# Nanobody swaps against ribosomal protein bL21

The target was large ribosomal subunit protein bL21 from Holospora.

Target sequence: MYTVLKTGGKQYRVEQGRFLDVERLPCSVGDVLNLDGWSIQLEGAVLPAKILAVSLGEIKSKKVLIFKKKRRHNYRRKRGHRQVLTRVRIESIEI

Starting nanobody, numbered sequentially along the chain: QVQLQESGGGLVQAGGSLRLSCAASGSISSGSYMTWYRQAPGKQREWVATMFVNGRMEYASSVEGRFTLSRDNAKNTVYLQMNSLKPEDTAVYYCNLVDYYGEYWGQGTQVTVSS

All structures and outcomes here were computed from a structural model, and remain plausible but unmeasured predictions.

## Step 1: Y100R + E103D

For this binder, Y100R + E103D was predicted to help binding. In CDR3, Tyr100 had rested against target Leu56 and Arg87. Arg100 instead hydrogen-bonded to the target backbone at Leu56 and Glu58, while its own backbone bonded to Arg87. The shorter Asp103 kept glutamate's contact with target Phe19 and salt bridge to Arg89. The new hydrogen bonds may explain the gain, though neither swap was isolated. This became the incumbent.

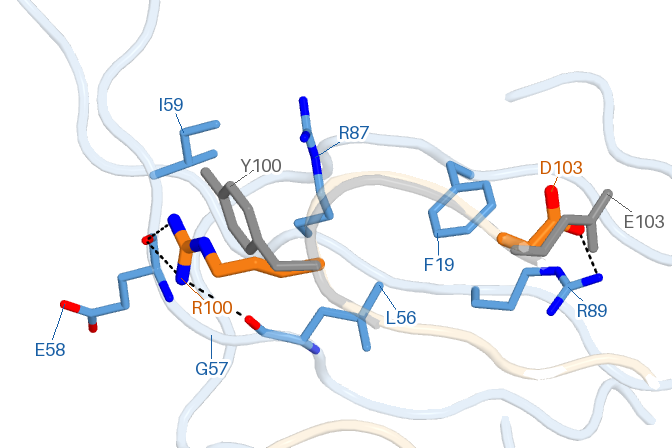
Y100R + E103D, with old side chains gray, new ones orange and target residues, including Phe19, Leu56, Arg87 and Arg89, blue. The close-ups each come from a single predicted structure, whose polar contacts are dashed; the description keeps to bonds found in a majority of the models.

## Step 2: Y33S + F52W

With Y33S + F52W, predicted binding worsened sharply. Binder Tyr33 had lain against target Val54 and hydrogen-bonded to Glu91, while Phe52 covered target Val32 and Val54. The variant could not be placed reliably. Serine may have left a gap, or tryptophan crowded the valines.

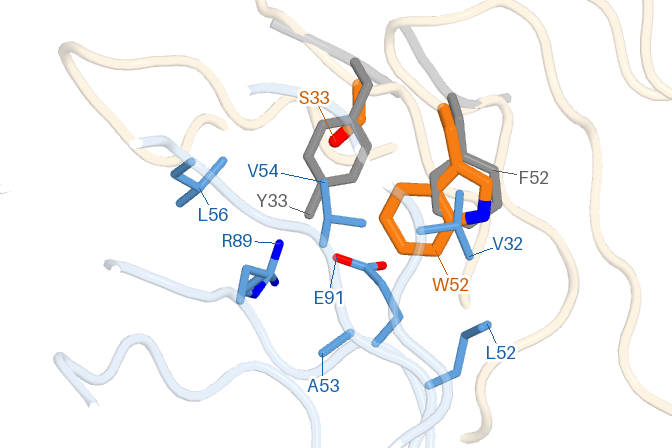
Y33S + F52W overlaid on the earlier pose, near target Val32, Val54 and Glu91.

## Step 3: D99Q + R100Y

D99Q + R100Y appeared inconsequential for predicted binding. Binder residue 99 only grazed target Phe19 and Leu56 either way. Tyr100 lost the hydrogen bond to target Leu56 but kept those to Glu58 and Arg87, and its packing against Leu56 and Arg87 perhaps compensated. The incumbent stayed.

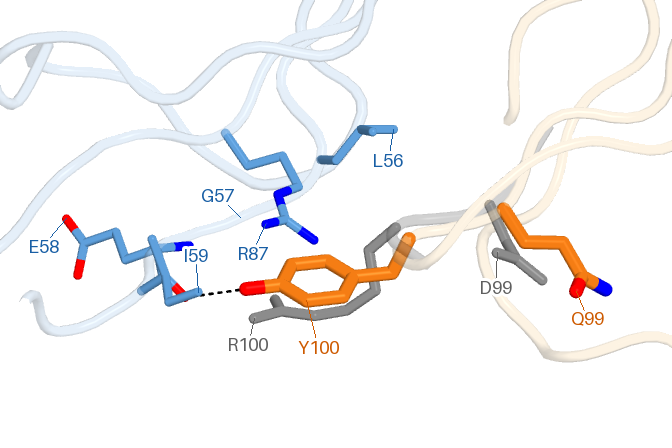
D99Q + R100Y with target Leu56, Glu58 and Arg87.

## Step 4: Y33L + R100L

For the Y33L + R100L variant, modelled binding was far worse, and no trustworthy pose emerged. Leucine side chains cannot supply the hydrogen bonds that Tyr33 made to target Glu91 or Arg100 to the target backbone, so either loss could have mattered.

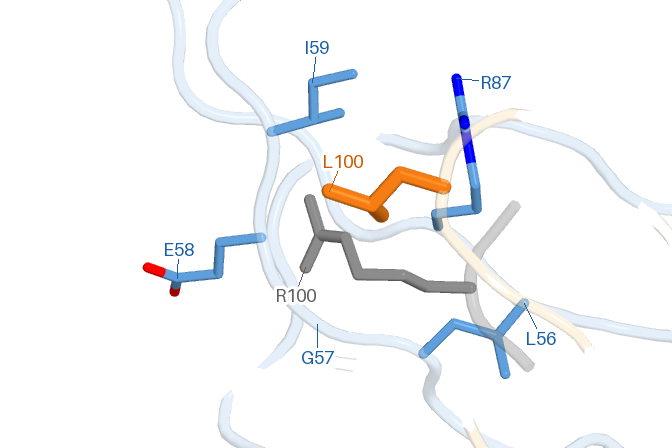
R100L beside target Leu56, Glu58 and Arg87.

## Step 5: Y33L + R56W

The complex bearing Y33L + R56W was predicted to be far looser than the incumbent's. The binder again lost the Tyr33 ring and hydroxyl, while a bulky indole replaced Arg56, which had leaned on target Val32. With the pose unresolved, Tyr33 was only the recurring suspect.

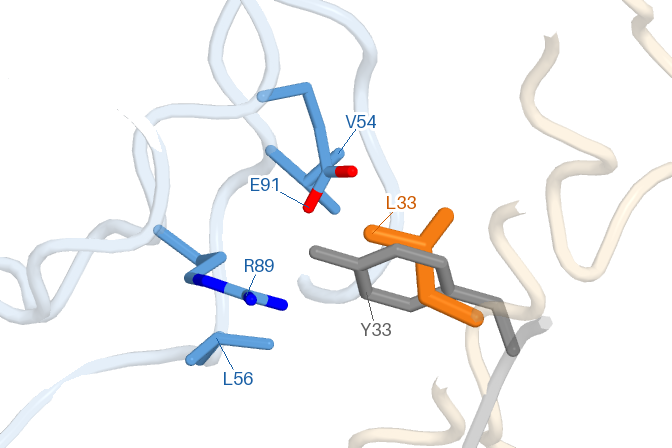
Y33L overlaid on the earlier pose, near target Val54 and Glu91.

## Step 6: T35R + R56F

On this prediction, T35R + R56F would make binding much weaker. Binder Thr35 had hydrogen-bonded to target Glu91, and arginine, despite its complementary charge, may have been too long for that space. No dependable pose resulted, and phenylalanine beside target Val32 could also have contributed.

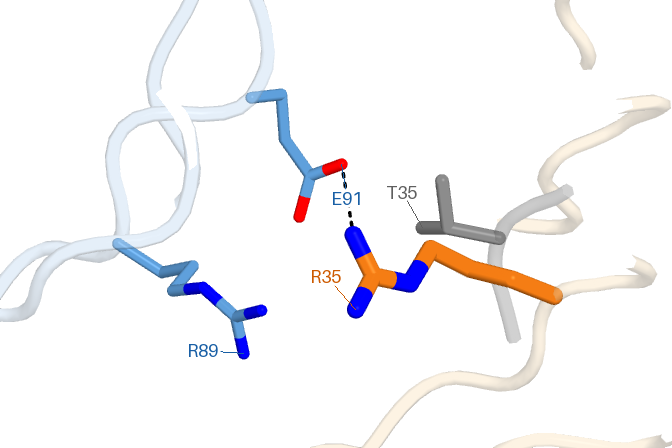
T35R with target Arg89 and Glu91.

## Step 7: D99F + G102V

For this binder, D99F + G102V was predicted to hinder binding severely, leaving its placement uncertain. Asp99 and Gly102 had merely brushed the target around Phe19, so lost contacts explained little. Bulky hydrophobic side chains may have distorted CDR3.

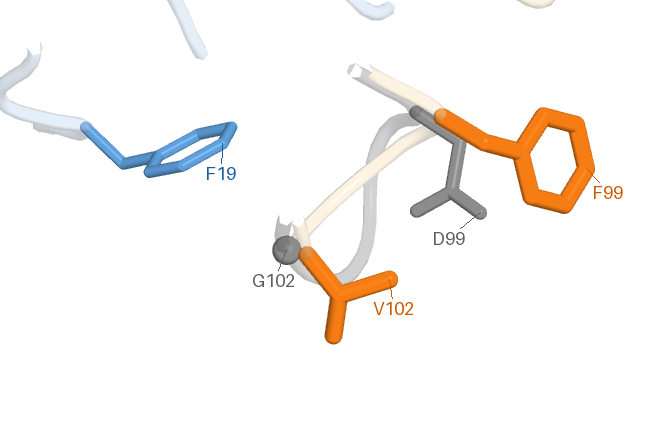
D99F + G102V near target Phe19.

## Step 8: Y33R + G102V

The computed consequence of Y33R + G102V was much poorer binding. Arginine might in principle pair with target Glu91, but no convincing complex formed. Losing the aromatic cover over target Val54, or glycine's flexibility in CDR3, could have been responsible.

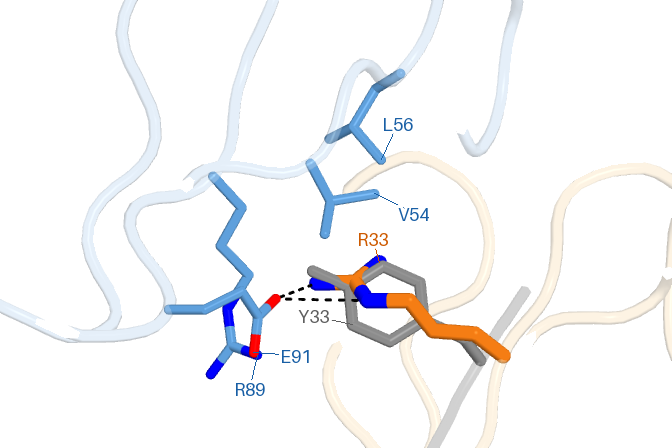
Y33R with target Val54, Leu56 and Glu91.

## Step 9: Y33M + R56T

Y33M + R56T appeared strongly detrimental to predicted binding. Methionine is hydrophobic but lacks the hydroxyl that engaged target Glu91, and threonine has less reach than arginine toward target Val32. Without a settled pose, both explanations remained conjecture.

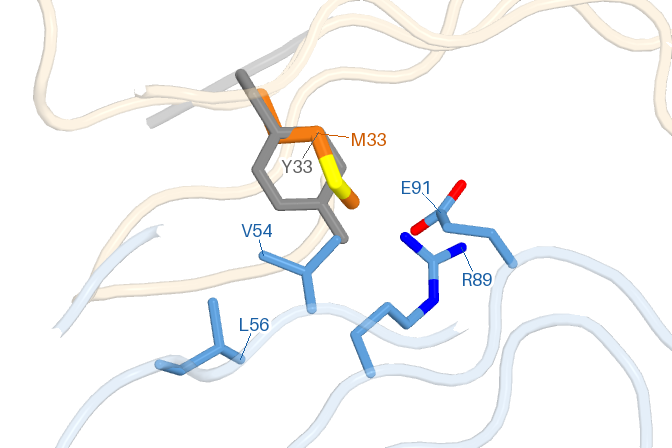
Y33M overlaid on the earlier pose, near target Val54 and Glu91.

## Step 10: R100L + G102A

The R100L + G102A variant was predicted to bind worse. Leu100 nestled against target Leu56 and Arg87 but made none of Arg100's hydrogen bonds, while Ala102, like glycine, scarcely met target Phe19. Binder Trp47 also lost its backbone hydrogen bond to target Gln16. These polar losses plausibly outweighed the packing.

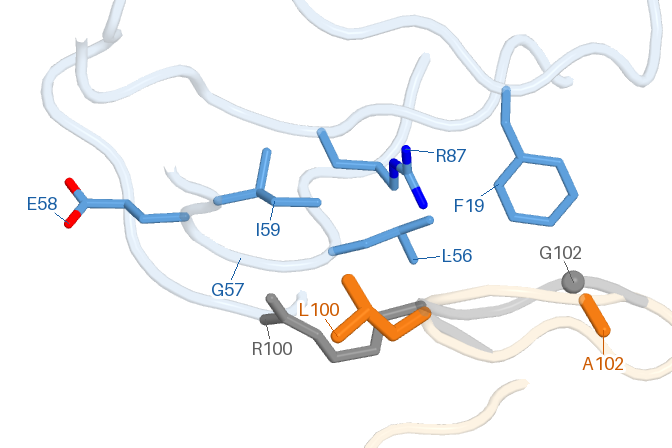
R100L + G102A with target Phe19, Leu56 and Arg87.

## Step 11: Y33D + D99G

The complex carrying Y33D + D99G was expected to be much looser than the incumbent's, and its geometry was unreliable. Aspartate would put a negative charge near target Glu91, where tyrosine had offered a hydrogen bond. Glycine may also have slackened CDR3.

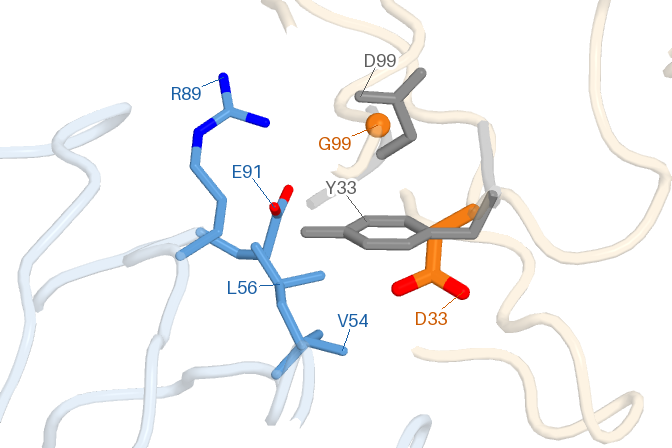
Y33D + D99G overlaid on the earlier pose, with target Val54, Leu56 and Glu91.

## Step 12: F52M + R100Y

On this prediction, F52M + R100Y would weaken binding greatly. No credible pose was found. Tyr100 had been tolerated in step 3, albeit alongside Gln99, so suspicion fell on flexible methionine as a poor cover for target Val32 and Val54.

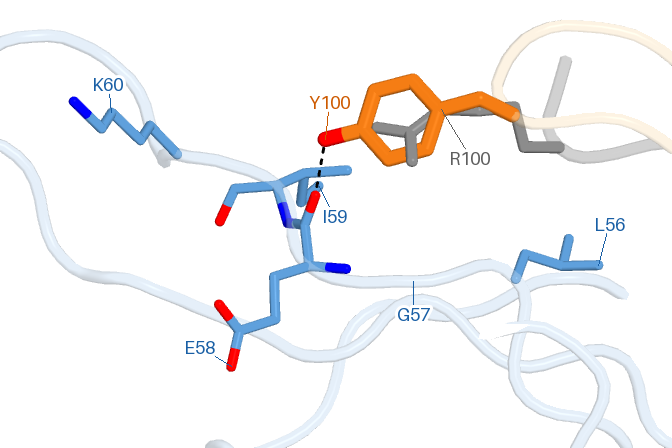
R100Y beside target Leu56, Glu58 and Lys60.

## Step 13: Y33R + T50N

For this binder, Y33R + T50N was predicted to hinder binding badly, with no clear docking arrangement. Binder Thr50 had only skimmed target Glu91 in the incumbent, making the loss of Tyr33 the likelier, though unproven, cause.

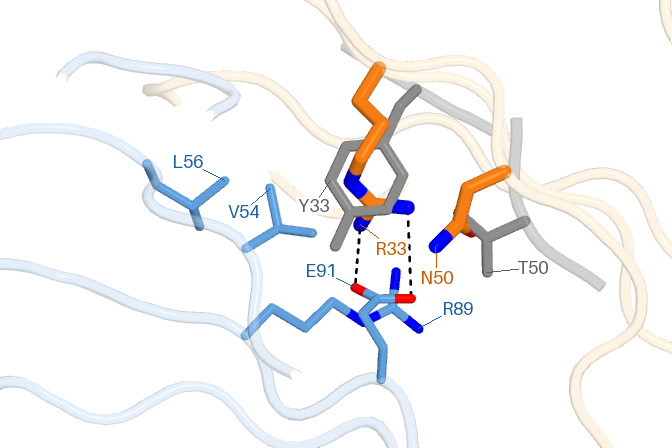
Y33R + T50N with target Val54, Arg89 and Glu91.

## Step 14: F52L + D99S

With F52L + D99S, predicted binding improved. Binder Leu52 kept phenylalanine's contact with target Val54 but gave up Val32, which the binder's Glu58 now touched. Ser99 stayed as peripheral as aspartate. A compact, branched side chain may have suited this patch, or serine the loop, but the contacts did not settle which. Both swaps entered the incumbent.

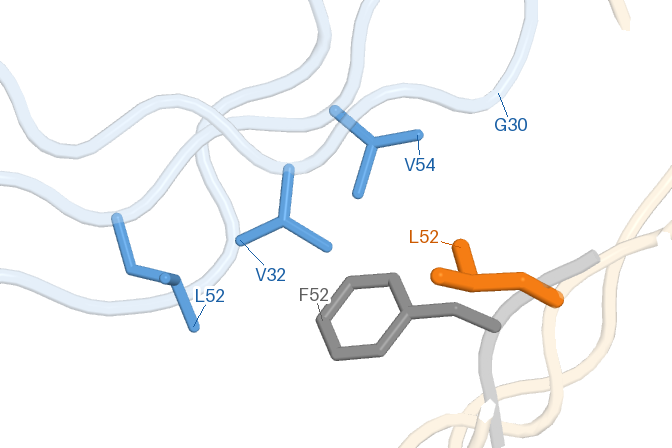
F52L near target Val32 and Val54.

## Step 15: R100L + G102A

On the new incumbent, R100L + G102A appeared to leave predicted binding about unchanged. Leu100 again traded bonds to the target backbone for packing against Leu56 and Arg87, and Ala102 stayed marginal. Unlike in step 10, Leu100's backbone bond to target Arg87 survived, and binder Val98 gained contact with target Leu56, perhaps cushioning the trade. The pair was not adopted.

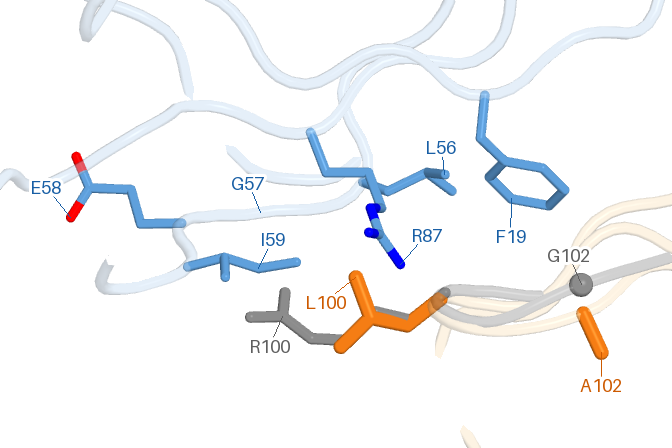
R100L + G102A with target Phe19, Leu56, Glu58 and Arg87.

## Step 16: V53P + G102A

The V53P + G102A variant was modelled to bind better. Binder Val53 had made no consistent contact, whereas Pro53 sat against target Gly30, whose lack of a side chain allows close approach. Ala102 still hardly reached target Phe19, while binder Asp103 added packing against target Arg89. Proline's contact was a plausible but unisolated cause, and both swaps were kept.

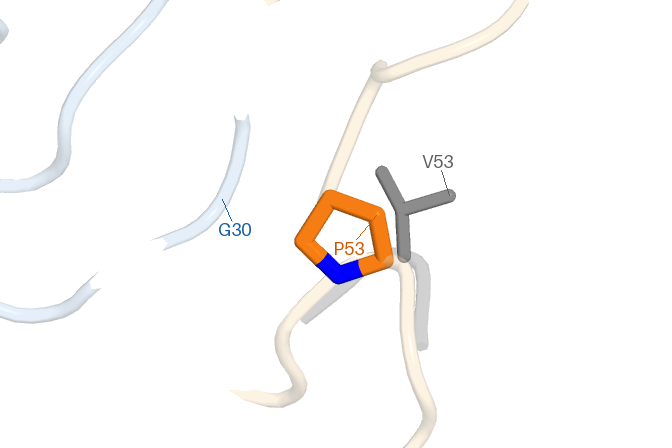
V53P beside target Gly30.

## What this target wants

The best design came from step 16 and carried F52L + V53P + D99S + Y100R + G102A + E103D. Its interface was confidently modelled, and its predicted binding was far better than the starting nanobody's.

Final sequence: QVQLQESGGGLVQAGGSLRLSCAASGSISSGSYMTWYRQAPGKQREWVATMLPNGRMEYASSVEGRFTLSRDNAKNTVYLQMNSLKPEDTAVYYCNLVSRYADYWGQGTQVTVSS

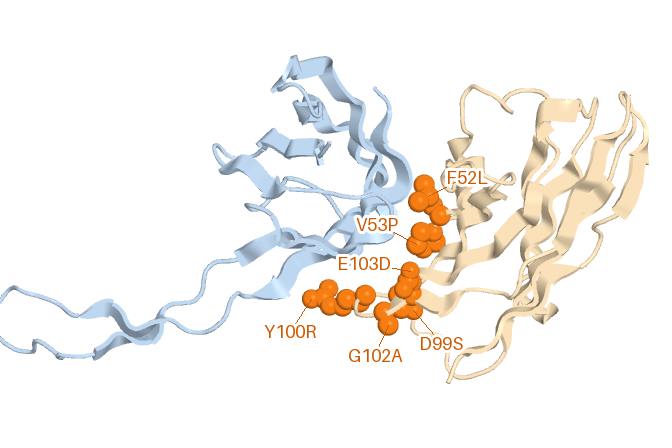
The final complex, with the target pale blue, the binder pale orange and side chains changed from the start as orange spheres.

The predictions favor a binder that meets target Glu91 with hydroxyl groups, from Tyr33, Thr35 and Tyr37, and target Arg89 with Asn96 and an acidic residue at 103. Around this polar core they favor hydrophobic packing: binder Trp47 on target Leu52, and binder Val98 on target Phe19. In CDR2 they favor leucine at 52, which reached both target Val32 and Val54 in the final model, with proline at 53 against target Gly30.

At binder position 100, arginine engages the target backbone, although tyrosine or leucine kept pace in variants that preserved the bond to target Arg87. Small residues such as serine and alanine suit positions 99 and 102.

Above all, the predictions argue against replacing Tyr33, since every variant lacking it fared far worse. They also discourage Arg35, Trp52, Met52, Phe99, Val102 and changes to Arg56 in the binder, although each of these swaps, like those at Tyr33, was only ever tried alongside another.